Student: The target is a DksA C4-type domain-containing protein from Streptomyces, possibly just one domain of it: MLAVSERVTGLNGAPDQTIWHKPVGRIVDEWQNIACSAEEGILSPRAKEDVPIRLDRENEAWCPDCLNLHRQQRRATTQEPPR

The starting minibinder is: SVMEIKRKIEKILRRYGLKAKIKIKVRPLSPEELRELRERGMSAGKPYLMRIRLRRKGFKRLPEKVEREIIDLLNRIASENPEYLMYYSYNASQ

The two are predicted to dock like this:
């Protein structure tokens, strides 16, 4: 899944974390909108990456809302019953 | 307390003439989360998670030296309150 990273700083020896978000639209003025929030986004994002849904690296996680939105989109394109 | 942390961050921001929205969320870790942390070699004595999130409107960055001061403050608070697994992040907003 194409994703943009949010970096989260661990405090007092906790390791830093990366949270992956689903991007919405293009970057405008160094701002990347993300699917989980109408108000928040990533300022000066790093390059988008194709991130596997099943994460196998430590200190990484999907934003749950972004992941759910991605899964809903996939279901809608392949599993919708006829009407 | 959450209010004291918020006031201390606000004091730093005011010294530099800055404003930011501060959100602090605290919750207990579940037994499953505690087990996972223990398996990864992280401290098992941290029953609470605290996430501190700062935001500035107008798509503005936080100056690097100001953010360093805030992180240094938060590191001290985290060391003084070992029952918390603490995290900090900064996001801009509209």
């Amino acid at each position: 899944m194409l994703a943009v990273s949010e970096r989260v700083t661990g405090l007092n020896g906790a390791p830093d974390q990366t949270i992956w978000h689903k991007p919405v639209g293009r970057i405008v003025d160094e701002w990347q909108n993300i699917a989980c929030s109408a108000e928040e986004g990533i300022l000066s994002p790093r390059a988008k990456e194709d991130v596997p849904i099943r994460l196998d690296r430590e200190n990484e996680a999907w934003c749950p809302d972004c992941l759910n939105l991605h899964r809903q989109q996939r279901r809608a394109t392949t599993q919708e019953p006829p009407r | 307390s959450v209010m004291e942390i918020k006031r201390k961050i606000e004091k730093i921001l005011r010294r530099y003439g800055l404003k930011a929205k501060i959100k602090i969320k605290v919750r207990p870790l579940s037994p499953e989360e505690l087990r996972e942390l223990r398996e990864r070699g992280m401290s098992a004595g941290k029953p609470y998670l605290m996430r501190i999130r700062l935001r500035r409107k107008g798509f503005k960055r936080l100056p690097e030296k100001v953010e360093r001061e805030i992180i240094d403050l938060l590191n001290r608070i985290a060391s003084e309150n070992p029952e918390y697994l603490m995290y900090y992040s900064y996001n801009a907003s509209q």

Where do they meet?

Tutor: The binder's third strand pairs with the target's strand around T9, continuing to L11. Its third helix covers target L11 and N12, while other side chains reach target E6, W31, E40 and L43. All structures and binding effects here are computed, not measured.

Student: What happens in the first round, with D72S and Y88R?

Tutor: The pair is a predicted loss. Binder D72, in the third helix, has no steady contact, whereas Y88, in the third strand, pairs with target T9 and packs against T9 and L11. The mutant cannot be placed confidently, so losing that aromatic ring is only a suspected cause.

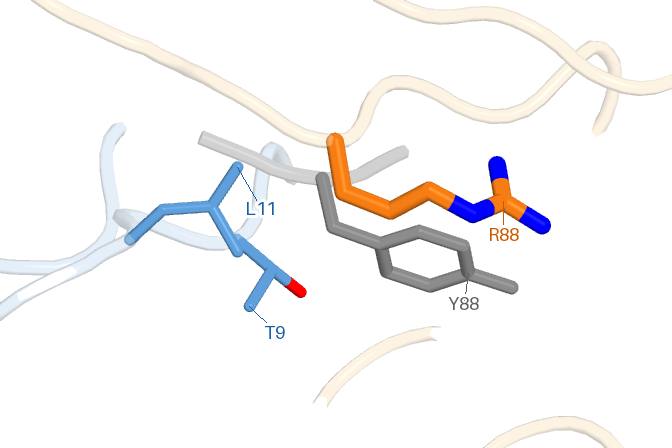
Y88R beside target T9 and L11, with the old side chain gray, the new one orange and target residues blue. In every panel, a dashed line is a polar contact in that particular model; the text follows the consensus of the predictions, so the two can differ.

Student: And R55H, in the second strand?

Tutor: It ranks about the same. Histidine still rests against target E40 but gives up arginine's salt bridge, which therefore seems dispensable. We keep the parent sequence, our best so far.

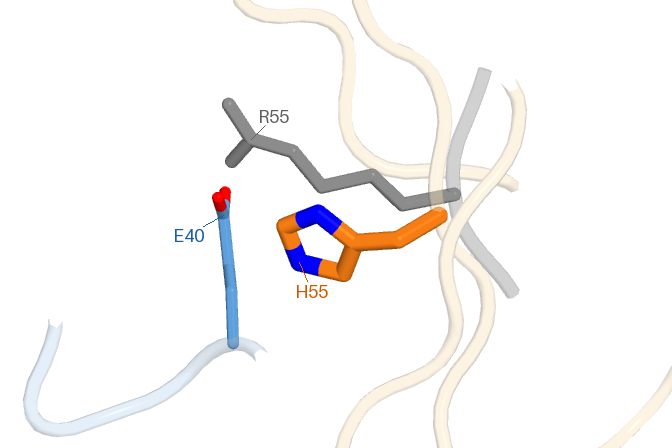
R55H near target E40.

Student: What about F59Y, Y87F and Q94E?

Tutor: The model sees no real change, so none is kept. Binder loop residue 59 still touches target W31 and adds L43, while the terminal residue loses its faint contacts. F87 covers target V8, G10 and Q17 as tyrosine does, suggesting that the hydroxyl matters little.

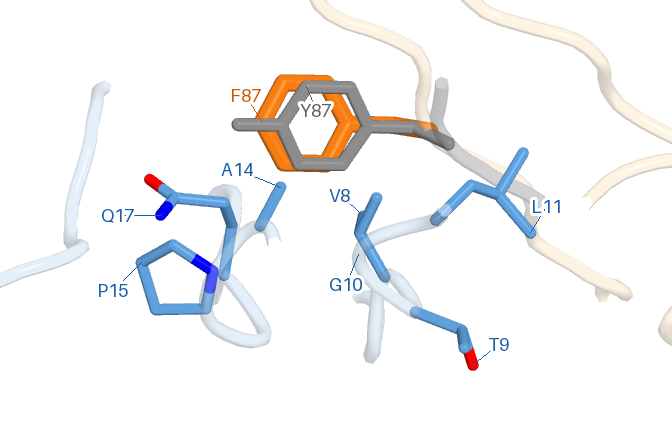
Y87F with target V8, G10 and Q17.

Student: How do Y90E and Q94R fare?

Tutor: This design is more likely to bind, by the model, and becomes the parent sequence. Neither residue at loop position 90 has a steady contact, and R94 only grazes target W31 and E39. Elsewhere, binder R51 gains a hydrogen bond to target Q17 and S89 packs against E6, though other contacts go. The benefit may be indirect, and neither mutation can claim it alone.

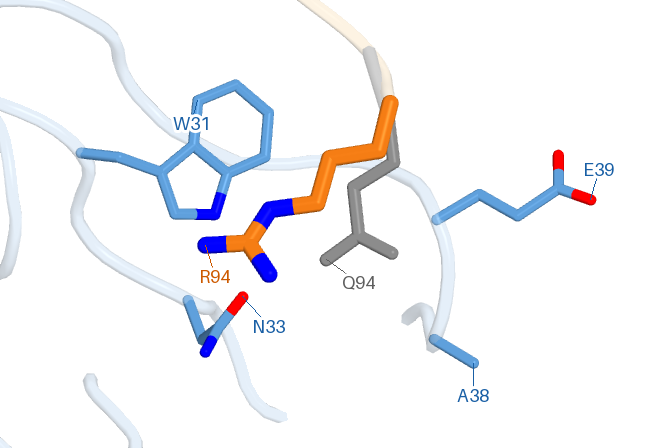
Q94R near target W31 and E39.

Student: Suppose we add K60M, S89L and R94Y.

Tutor: The result is inferior by the score. Binder loop positions 60 and 94 lose their light contacts. In the third strand, leucine keeps serine's packing on target V8 but cannot hydrogen-bond to E6, a plausible contributor.

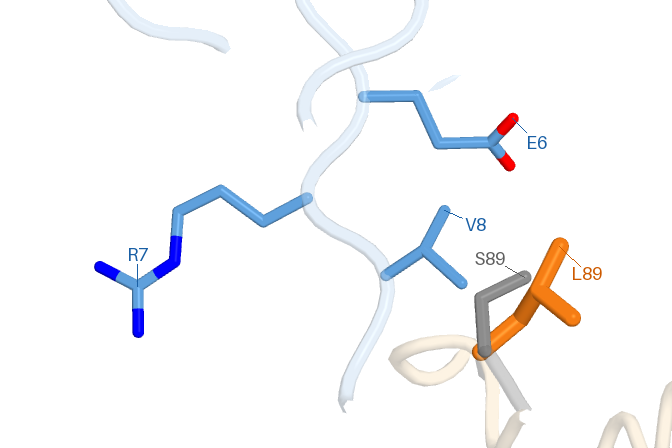
S89L beside target E6 and V8.

Student: And R40K, R51I and F59R together?

Tutor: They bring a predicted gain, and all are carried forward. Second-helix residue 40 loses its hydrogen bond to target N59, second-strand residue 51 loses its bond to Q17, and R59 lies against W31 as phenylalanine does. Meanwhile binder K23 gains a salt bridge to target E39, and R55 moves onto W31. Arginines can stack favorably on tryptophan, but no single cause is isolated.

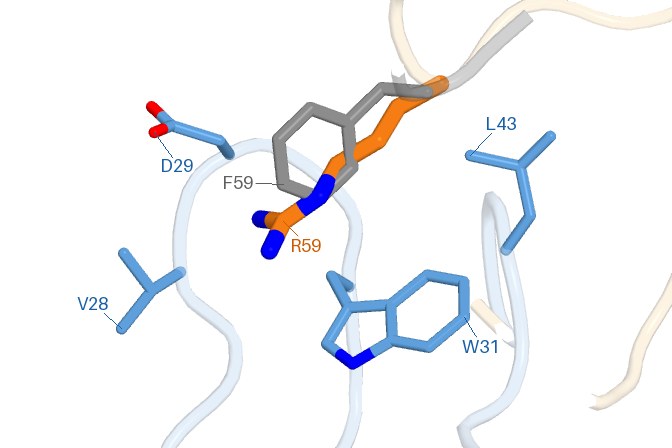
F59R with target W31 and L43.

Student: What does A78V do?

Tutor: It ranks far worse. Both residues pack from the third helix against target L11 and N12, so the contacts alone don't explain it. Branched valine may crowd a tight junction, and it also suits helices less well than alanine.

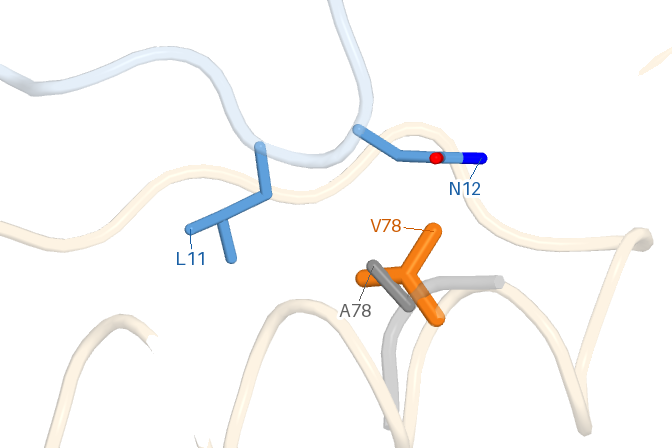
A78V against target L11 and N12.

Student: How about S89E?

Tutor: It is expected to hurt. Packing on target V8 survives, but the hydrogen bond to E6 gives way to two negative charges close together. Binder R53 also swaps its salt bridge from target E6 to E40. Repulsion probably unsettles this strand.

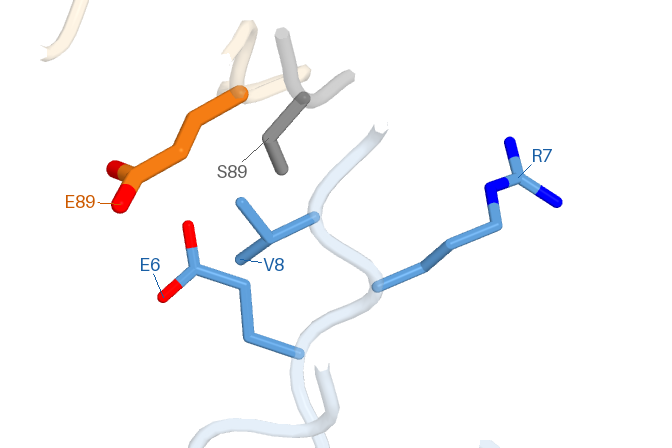
S89E beside target E6 and V8.

Student: Where do K23Y, Y88Q and R94H leave us?

Tutor: With a design less likely to bind, by the model. First-strand residue 23 trades its salt bridge to target E39 for packing, and H94 merely brushes R46. Q88 keeps the backbone bond to target T9 but loses L11, so hydrophobic cover may matter. The pose also shifts, making blame hard to assign.

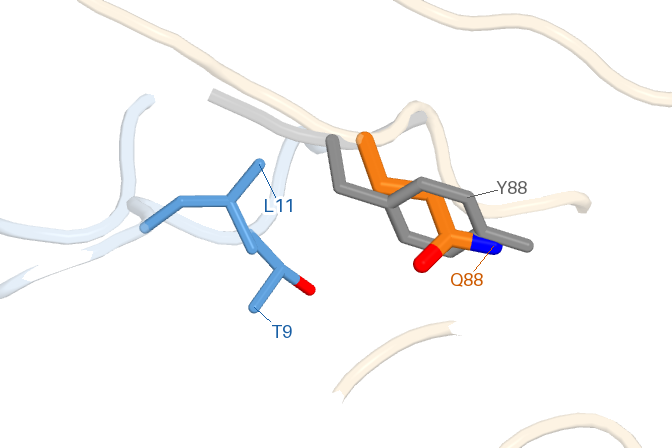
Y88Q with target T9 and L11.

Student: And R94F by itself?

Tutor: That is a predicted loss. The binder's terminal arginine has no steady partner here, while phenylalanine packs against target E40 and its neighbors gain contacts. Those additions don't explain the decline, though a nonpolar ring is a poor match for a carboxylate.

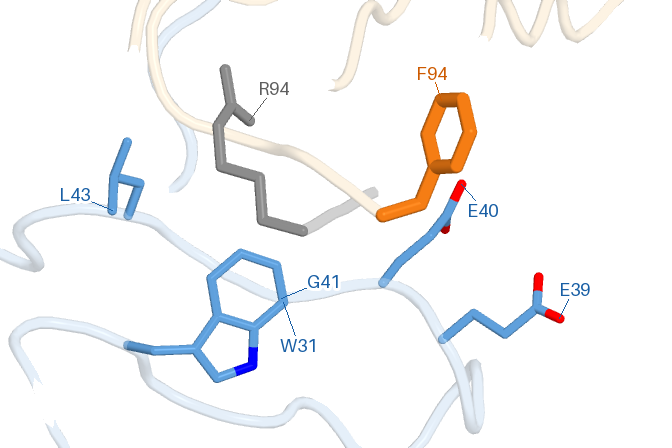
R94F near target W31 and E40.

Student: What comes of S89A?

Tutor: It ranks worse. Alanine still touches target V8 but lacks the hydroxyl that bonds to E6. With no added bulk or charge, this points to the hydrogen bond itself, which leucine and glutamate also lose.

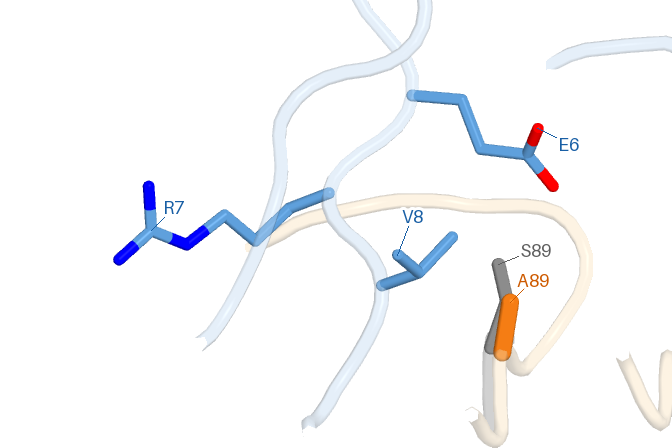
S89A beside target E6 and V8.

Student: What about A92I, in the loop after that strand?

Tutor: The mutant is inferior by the score. Alanine hardly reaches target E6, whereas isoleucine presses against E6 and E40. Covering acidic groups with hydrocarbon may cost them water without supplying a polar partner.

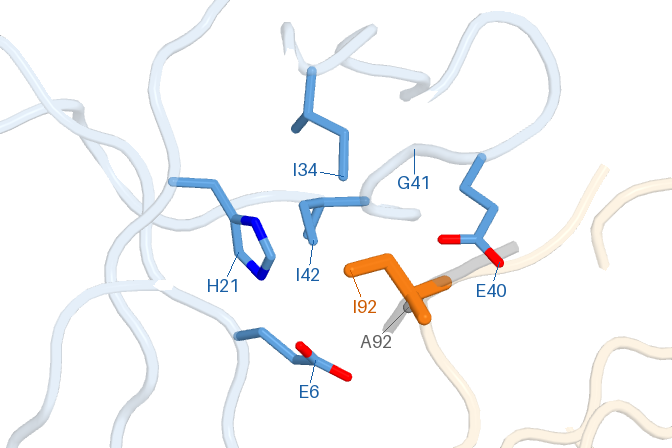
A92I among target E6, E40 and I42.

Student: How does R55Y do with Y87T?

Tutor: Together they are expected to hurt. Binder residue 55 leaves target W31 for E40, and T87 retains V8 but loses G10 and Q17. Threonine seems too short for the surface a ring covers, though either mutation could be responsible.

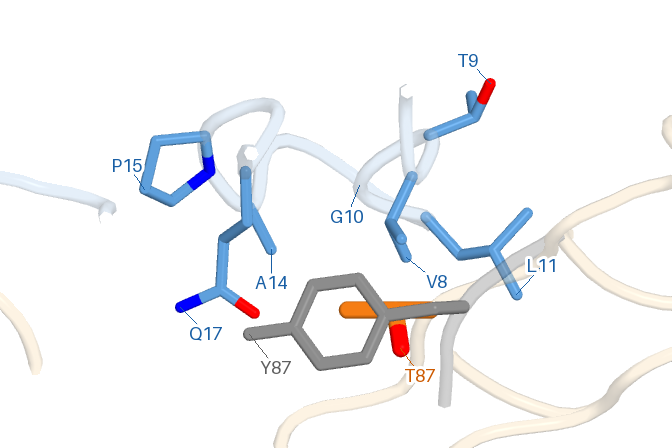
Y87T with target V8, G10 and Q17.

Student: And K60E?

Tutor: It makes binding less likely, by the model. The binder's loop lysine only skims target L43, and glutamate has no steady contact, which explains little. Reversing the charge may be unfavorable near an acidic target surface.

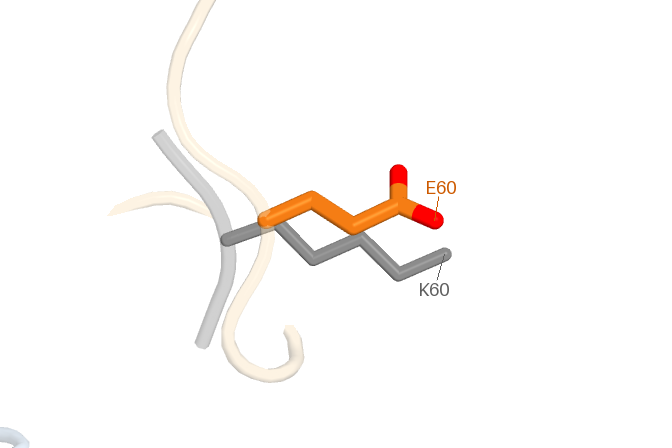
K60E, with the old binder laid onto the new pose and no target residue close enough to draw.

Student: What do K23I, M42L and A78W give?

Tutor: A large predicted loss. I23 replaces a salt bridge to target E39 with packing on E40, while loop residue 42 stays on P15. W78 touches target N12 but loses L11, as does binder Y88. Given the valine result, crowding at 78 is my leading suspect.

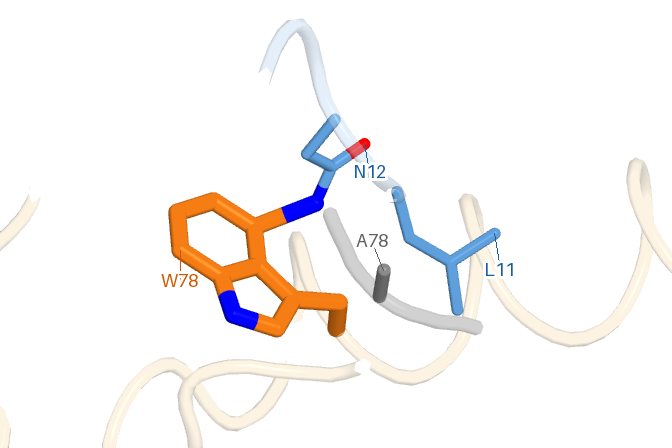
A78W against target L11 and N12.

Student: What about K25R, in the first strand?

Tutor: It is superior by the score and joins the parent sequence. Lysine makes only fleeting contact with target D65, but arginine forms a salt bridge. Its longer reach and broad charged tip probably suit that aspartate.

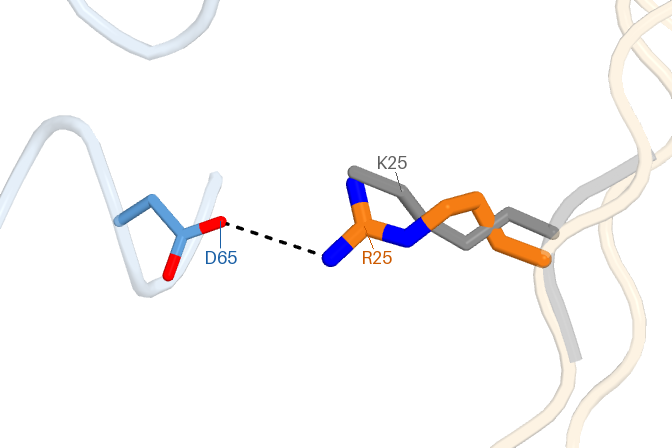
K25R near target D65.

Student: And R27Y, S79A and R94H?

Tutor: The combination ranks worse. First-strand Y27 goes from grazing target P64 to packing there and hydrogen-bonding to D65. Helix residue 79 stays marginal at N12, and residue 94 leaves the like-charged target R46 for W31. However, the pose shifts, and binder R55, R61 and N91 lose their contacts with target W31, L43 and E40, perhaps outweighing those additions.

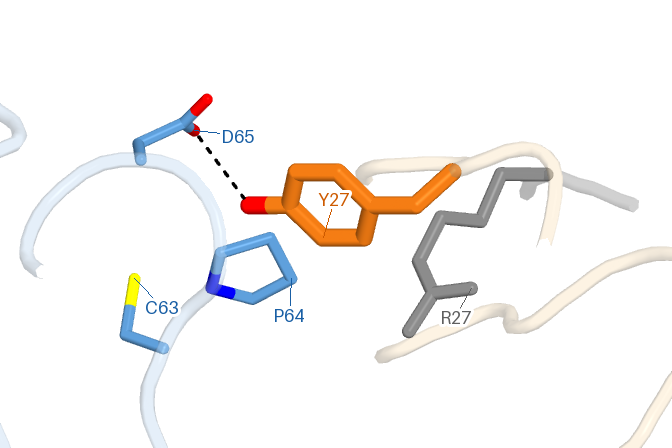
R27Y beside target P64 and D65.

Student: How do K21V, K40D and I71V compare?

Tutor: They amount to a predicted loss. First-strand V21 forfeits a salt bridge to target E39, and D40 brings negative charge near target E58. Third-helix residue 71 stays at the fringe of L11. Both lysine replacements plausibly worsen the charge match.

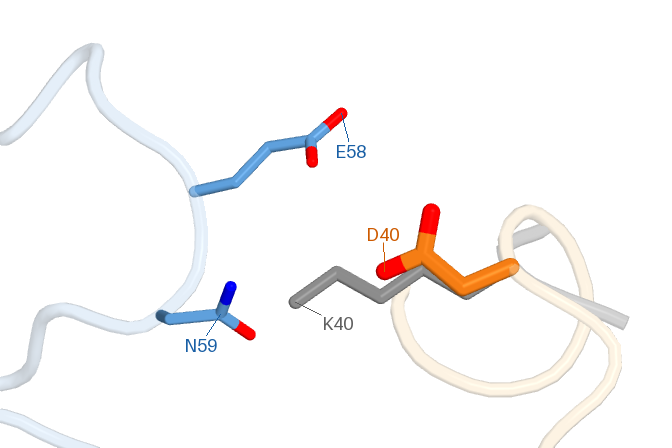
K40D near target E58 and N59.

Student: What happens with R27W, I71E and S89D?

Tutor: That design is far less likely to bind, by the model. W27 packs against target C63 and P64, and E71 sits loosely by T9 and L11. D89 replaces the hydrogen bond to target E6 with like charge, echoing S89E, although the other mutations may share the blame.

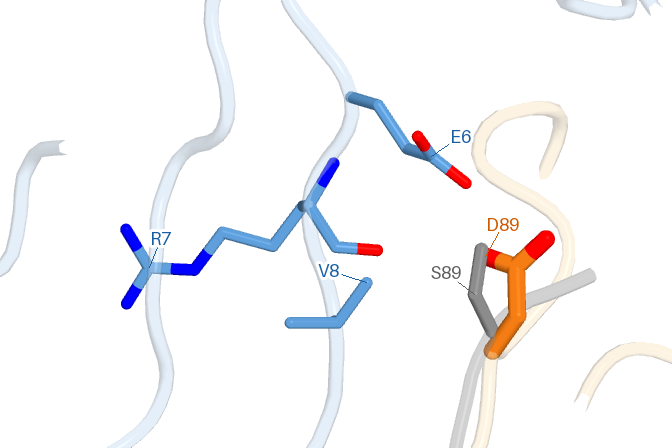
S89D beside target E6 and V8.

Student: Which design comes out best overall?

Tutor: The one carrying K25R, R40K, R51I, F59R, Y90E and Q94R. It ranks far better than the start, with a confidently predicted interface: SVMEIKRKIEKILRRYGLKAKIKIRVRPLSPEELRELREKGMSAGKPYLMIIRLRRKGRKRLPEKVEREIIDLLNRIASENPEYLMYYSENASR

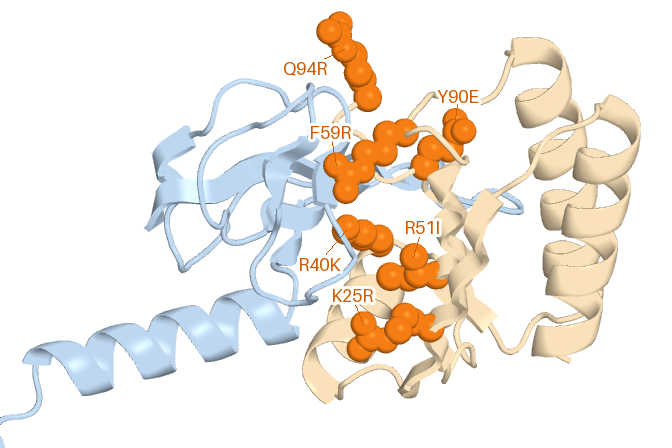
The final complex, with the target pale blue, the binder pale orange and side chains that differ from the start as orange spheres.

Student: So what does this target want from a binder?

Tutor: The predictions favor strand pairing through binder M86 and Y88, with L74, A78, M86 and Y88 gathered around target L11. They favor alanine at 78, serine at 89 to bond with target E6, and a small residue at 92. Aromatic rings at 87 and 88 also seem useful, though that evidence comes from combined mutations.

Around this core, they favor positive side chains facing target acids: K21 and K23 at E39 and E40, R53 at E6 and, best supported, R25 at D65. Binder R55 and R59 lie against target W31. They disfavor bulk at 78 or 92, acids at 60 or 89, and phenylalanine in place of R94, even when a mutation adds contacts.